# Interface mutations in a minibinder for a histidyl-tRNA synthetase

## The starting interface

The starting design was a 64-residue minibinder with a short strand and three helices, directed against a histidyl-tRNA synthetase sequence from Bacteroidota, possibly a single domain of the enzyme. All structures and binding outcomes here were computed, and none was tested experimentally.

Target: MSEYRLLSLEELQEMEKEFVNYLVVNGIAAEDWERMKNEEPTKAERLIELFSDMVFETIMRNVQYLEYREKKEIITFQCLEDKLVLVGMKADGDSDADFTSQEYIKKAMVSPPDGLKVYTSEKKYQKKREIEIFEMTQRGCIISEGNMFKTLCLALE

Starting design: RRRNEVTVRDLPGDLAARASYLVLDGDTGAGLTRLERIFRRLSRRRDENAEESFPEMVRREFLN

Folding the sequences together gives this model.
Amino acid sequence: MSEYRLLSLEELQEMEKEFVNYLVVNGIAAEDWERMKNEEPTKAERLIELFSDMVFETIMRNVQYLEYREKKEIITFQCLEDKLVLVGMKADGDSDADFTSQEYIKKAMVSPPDGLKVYTSEKKYQKKREIEIFEMTQRGCIISEGNMFKTLCLALE
Amino acid sequence: RRRNEVTVRDLPGDLAARASYLVLDGDTGAGLTRLERIFRRLSRRRDENAEESFPEMVRREFLN
């Protein structure tokens, strides 16, 4: 049973080099893989599960920032070793804000309309860090470079 | 210690020049590793049958 999830076919195709290297490390030549899928399907599935978990673990271990965007709310996170720190921005439901628009955000930073609130909190991980980060990505967060988090932090100084 | 400290502020106007530069430059994905970029591009929101939205979960878990 996978700790994270199985990679989709499209994901595996995009990670073909990584998967071939994983097979080699496990003593399986790439040309033998097609035979193994047909003759040992349970073993083949187990290798895909192990590879999938290794891929997600590696990706999540390197994640430093997450963000979630809707039209009227953006929530950003810094993924520290022992805790998540969030900084979010929310607009009134009556506003015409669109935080999914880079043009809107650019204008709002120059001339902020009334009703934009910036907020922060933090919480220690309650599960393994990489599992918790992965779960957040499954709920709509994306991996980010952290520039929006850092920008919103300036508003809290 | 289960209570999270929450701070709320209005968005200040006097930081705009630096903030606009940071926002414009920053979230292209260019600083991510190859696997991170593949994941970001190909990941999709799971079918969520949950009654709770992500912002609602954040309010429950982080903002109390």

The binder's strand paired with target L116, V118 and T120, and helix 1 lay along target M109, T151 and L154. Helix 2 placed F39 among target F56, I59, M60, T137 and I143, while helix 3 set F54 and F62 on a largely hydrophobic surface around target F77. Mutations always refer to the binder, and each variant was built on and compared with the current lead, initially the starting design.

## Helices 2 and 3

L35Q replaced a helix 2 leucine that rested against target M15, E18 and I59. The variant was a better predicted binder and became the current lead. Q35 kept the contacts with M15 and I59 but not E18. A polar amide may suit this border between hydrophobic and acidic residues, although no new hydrogen bond explained the gain.

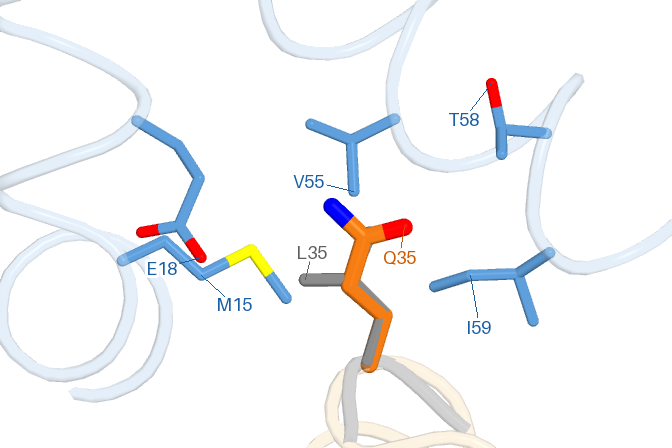
L35Q beside target M15, E18 and I59, with the old side chain gray, the new one orange and target residues blue. Dashes in these pictures mark polar contacts in a single prediction; a bond that most other predictions lack is treated as absent in the text.

F54L shortened a helix 3 residue surrounded by target Y68, I75, F77, M136, R139 and C141. Predicted binding was essentially unchanged, and F54 stayed. Leucine gave up I75 and M136, but binder V58 gained contacts with target F77 and L86, which may have compensated.

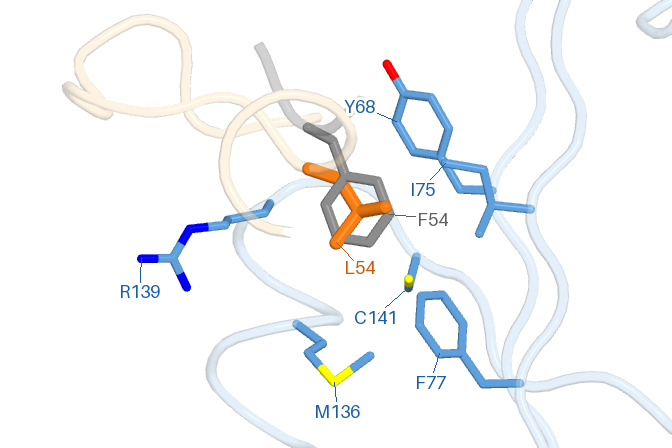
F54L among target Y68, I75, F77, M136, R139 and C141.

V58E put a charge in place of a valine that leaned on target I75. This was a far poorer predicted binder and was discarded. The complex could not be modelled with confidence, so its contacts were unknown. A likely cause was the cost of burying a carboxylate against a hydrophobic surface.

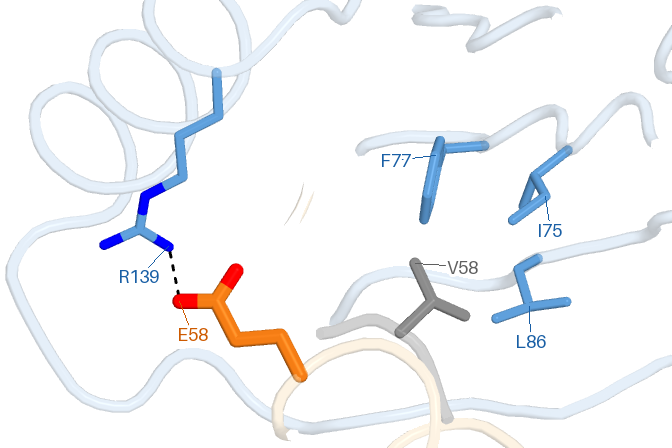
The V58E site with target I75, F77, L86 and R139.

## Helix 1, the loops and neighboring helices

V23L was paired with the reversion Q35L. V23 had only grazed target N147, and Q35 touched target M15 and I59. The variant was expected to bind about as well as the current lead and was not kept. L23 reached target M109 and made a backbone hydrogen bond to Q102, while L35 retained both of glutamine's partners. The new contacts may have offset the reversion, but the effects were not separated.

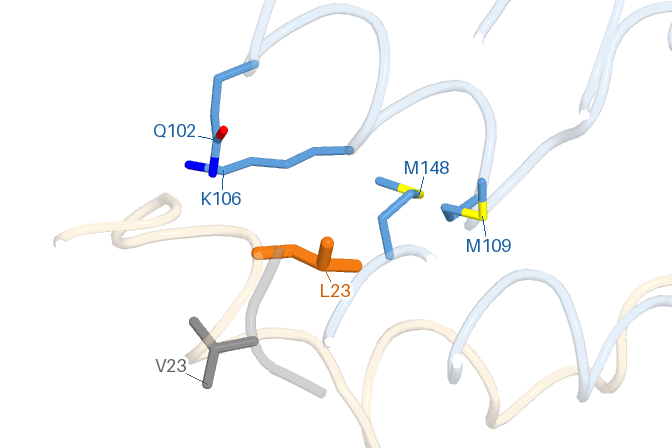
V23L near target Q102, K106, M109 and M148.

N4Q, L22F and R41K came together. N4 had brushed target S121, L22 lay against target N147, K150 and T151, and R41 formed a salt bridge with target E14. Predicted binding stayed level, so the current lead remained. Q4 was still marginal, F22 touched only N147, and K41 had no stable partner, suggesting that the lost contacts were dispensable.

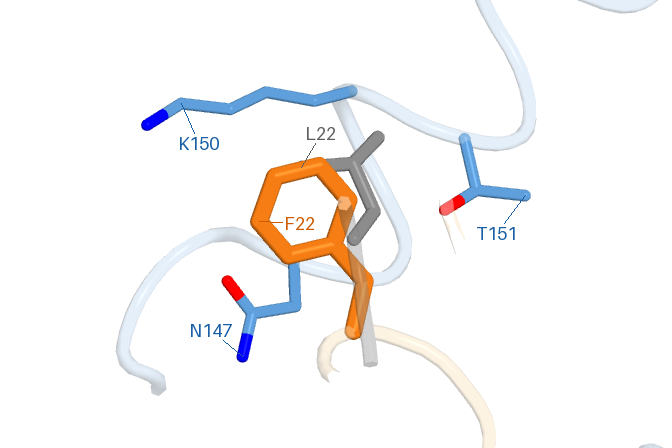
L22F beside target N147, K150 and T151.

L24D was combined with F54W. L24 had contacted target K106 and hydrogen-bonded to Q102 through its backbone, and F54 filled the pocket around target Y68 and F77. Predicted binding was weaker, and both mutations were dropped. D24 scarcely reached K106. W54 and binder P55 both lost target I75, and binder R59 lost its salt bridge to target E73. Either the new charge or the bulkier ring could have been responsible.

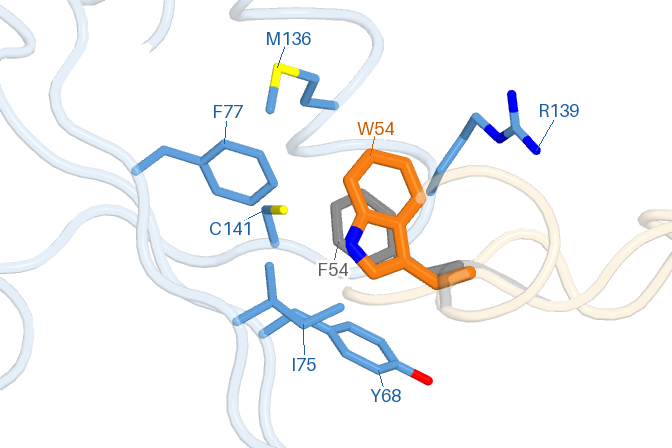
F54W among target Y68, I75, F77, M136, R139 and C141.

R46Q and M57L changed a loop arginine that skimmed target Q138 and a methionine resting on target R139. The variant was a comparable predicted binder and was set aside. Q46 settled against Q138 with a hydrogen bond between backbones, while L57 nearly left R139, so a gain may have balanced a loss.

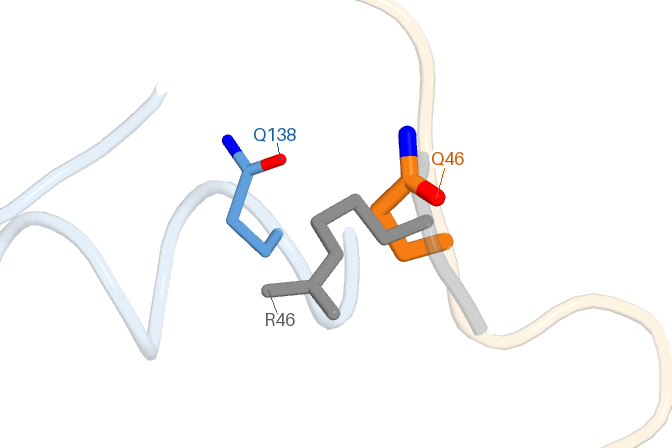
R46Q next to target Q138.

## The C-terminal end of helix 3 and other sites

E61D shortened an acidic side chain lying against target K123. Predicted binding hardly moved, and E61 was retained. Aspartate kept the contact, so the extra length appeared unnecessary.

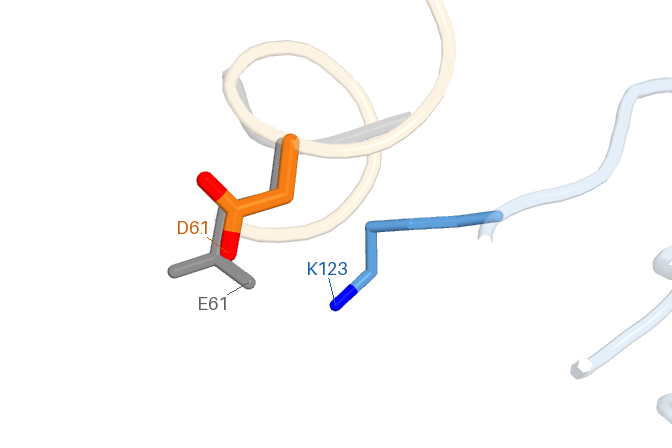
E61D next to target K123.

F62W enlarged a ring that contacted target F77, L84, L86 and K123, at a residue whose backbone hydrogen-bonded to target S121. The variant was expected to be neither stronger nor weaker and was not adopted. Tryptophan preserved all of these and added packing on S121 and E122. Phenylalanine probably covered the useful hydrophobic surface already.

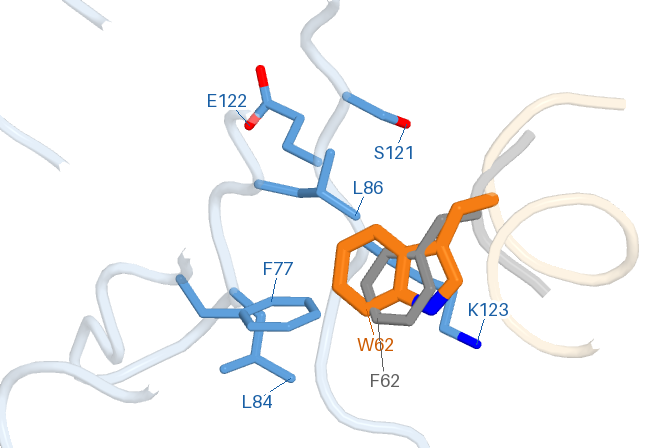
F62W with target F77, L84, L86, S121, E122 and K123.

I38T accompanied R59W. I38 had touched target E14 and M15, and R59 formed a salt bridge with target E73 while lying near the like-charged K90. Predicted binding was similar, leaving the current lead in place. T38 lost M15, whereas W59 hydrogen-bonded to E73 and lay against target Y119. Aromatic packing and relief of repulsion may have made up for the losses.

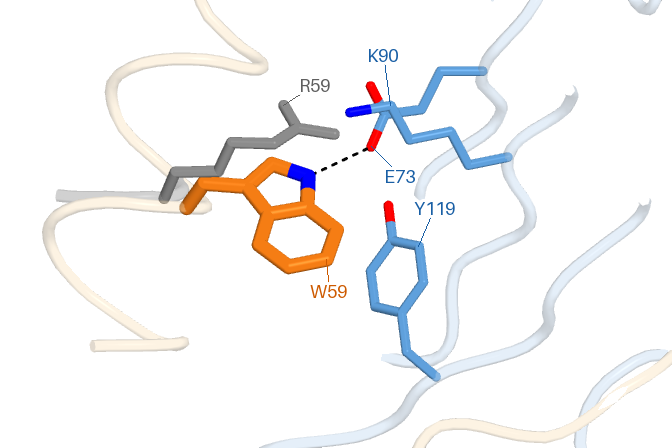
R59W near target E73, K90 and Y119.

## Helix 1, the strand and helix 2

L24A trimmed the leucine that contacted target K106 and made a backbone hydrogen bond to Q102. The variant was an equivalent predicted binder and was not carried forward. A24 instead bonded to K106 through its backbone, suggesting that a large side chain was not required.

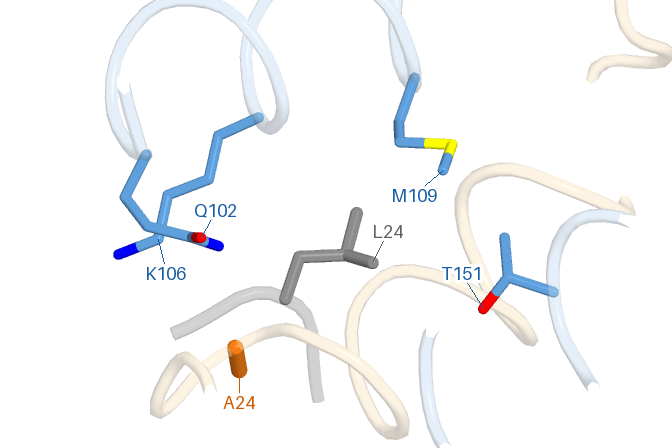
L24A near target Q102, K106, M109 and T151.

E5R, T7V and E36Q were introduced together. In the current lead, E5 and T7 made only glancing contact around target T120, while E36 hydrogen-bonded to target N62 and lay against N62 and I143. Predicted binding was stronger, and all three mutations were kept. Binder R5 remained peripheral, but V7 packed against T120 and formed a backbone hydrogen bond with it. Q36 bonded to the backbone at target I59 and N62 and contacted I59, N62 and I143. Valine favors strands, and an amide can donate hydrogen bonds that a carboxylate cannot. Both may have helped, but neither was isolated.

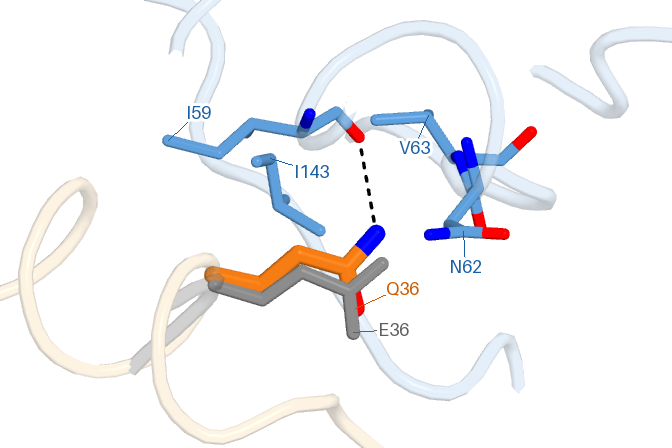
E36Q beside target I59, N62, V63 and I143.

D10L, Q36N and R46Q altered, respectively, a salt bridge to target K117, the hydrogen bonds at target I59 and N62, and a contact with target Q138 close to the like-charged target R5. The variant was a poorer predicted binder and was rejected. L10 barely reached K117, the shorter N36 retained only target I143, and binder V7 lost its bond to target T120. Q46 held on to Q138 and had appeared in a neutral variant earlier, making the other two mutations the likelier causes.

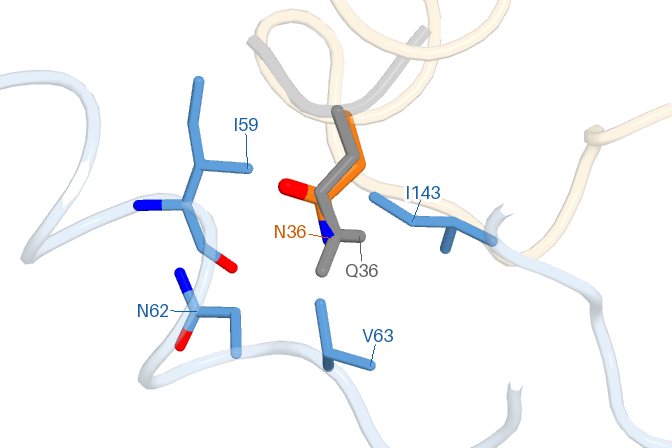
Q36N beside target I59, N62, V63 and I143.

## The loop before helix 3 and the surrounding helices

R45E reversed the charge of a loop residue resting on target G140. Predicted binding showed no real change, and R45 stayed. E45 traded that contact for packing and a salt bridge with target R5, a pairing that may have been too exposed to add much.

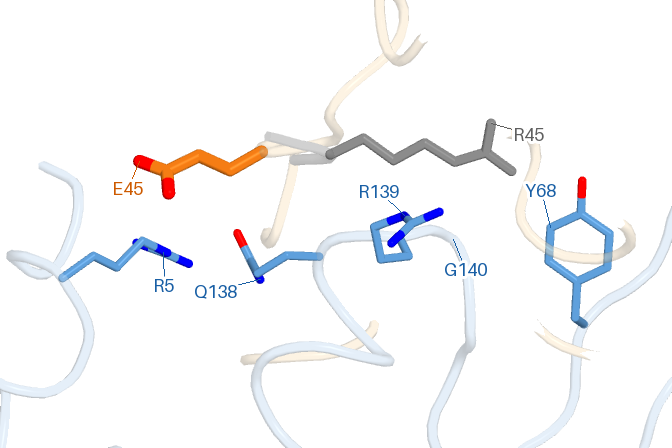
R45E near target R5, Y68, Q138, R139 and G140.

D47N, E52D and E61G were made together. D47 had grazed target Q138 and R139, the backbone of E52 hydrogen-bonded to R139, and E61 packed against target K123 and formed a salt bridge with it. The variant was expected to be a weaker binder and was dropped. N47 stayed marginal, D52 had no lasting contact, G61 almost left K123, and binder L63 lost target Y119. Glycine may also have loosened helix 3, but no single mutation could be blamed.

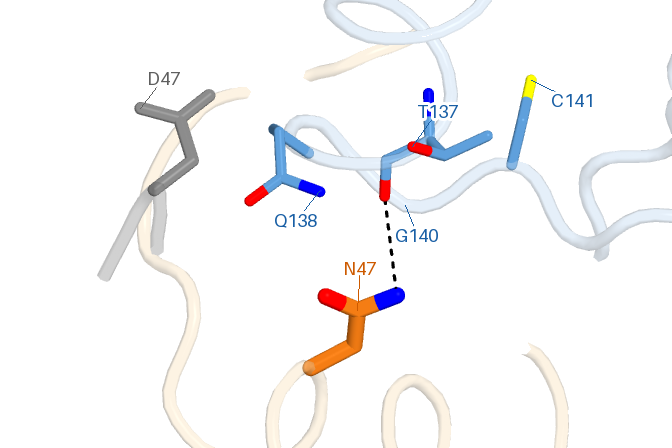
D47N near target T137, Q138, G140 and C141, with the old binder superimposed on the new pose.

R5K and A17E were combined with the reversion Q36E. Binder R5 had brushed target T120 and S121, A17 had no consistent partner, and Q36 bonded to the target backbone at I59 and N62. Predicted binding was about the same, and the current lead stood. K5 and E17 made little or no contact. E36 lost I59 but still hydrogen-bonded to N62, and binder E52 gained a salt bridge to target R139. Glutamate thus seemed tolerable at position 36, weakening the case that E36Q drove the earlier gain.

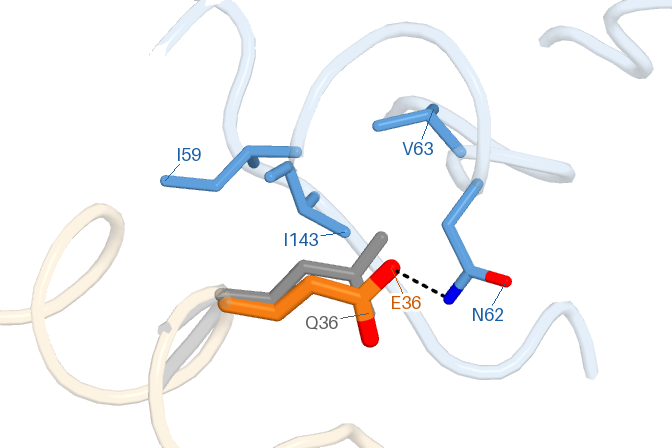
Q36E beside target I59, N62, V63 and I143.

V23A was paired with F54I. V23 had only skimmed target N147, while F54 contacted target Y68, I75, F77, M136, R139 and C141. The variant was a better predicted binder and became the current lead. A23 touched target I105 and made a backbone hydrogen bond to R69, and I54 kept every partner except I75. Binder L11 exchanged target P112 for V118 and L152. The smaller side chains may have let the binder settle differently, although their contributions were not separated.

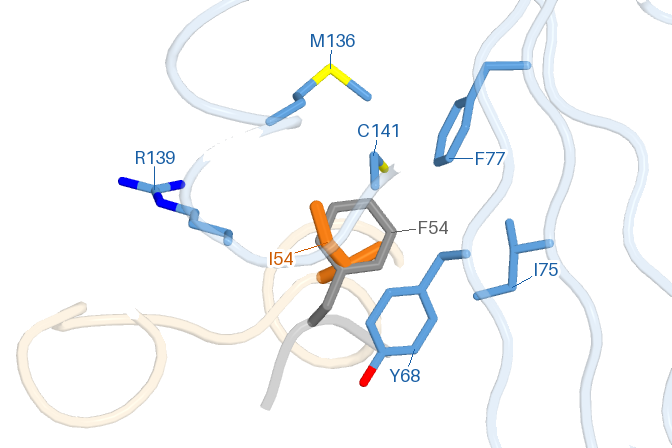
F54I among target Y68, I75, F77, M136, R139 and C141.

## The resulting interface

The best design carried E5R, T7V, V23A, L35Q, E36Q and F54I. It was a far better predicted binder than the starting design, and its interface was modelled with confidence.

Final design: RRRNRVVVRDLPGDLAARASYLALDGDTGAGLTRQQRIFRRLSRRRDENAEESIPEMVRREFLN

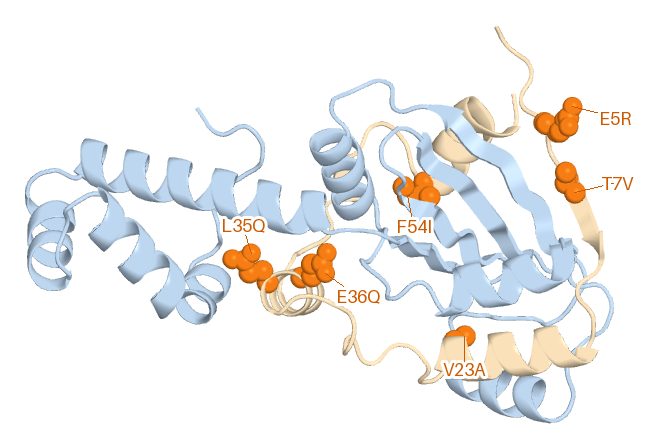
The final complex, with the target pale blue, the binder pale orange and side chains that differ from the start shown as orange spheres.

The predictions favored a hydrophobic helix 3 face over target Y68, I75, F77, L84 and L86, with isoleucine, leucine or phenylalanine at binder position 54, valine at 58 and an aromatic ring at 62. They also favored backbone pairing of binder residues 7 to 11 with the target strand from L116 to T120. Binder L11 and F39 were well embedded among hydrophobic target residues, though neither was varied.

Around that core, the best design had alanine at position 23, glutamines at 35 and 36 beside target I59, and acidic residues at 10 and 61 facing target K117 and K123. Of these, only Q35 improved predicted binding on its own. Added bulk at 22 or 62 and a new salt bridge at 45 brought no predicted benefit. The clearest thing to avoid was a negative charge at 58. The variants containing D24 with W54, L10 with N36, and G61 with N47 and D52 also had weaker predicted binding, so those mutations warranted caution.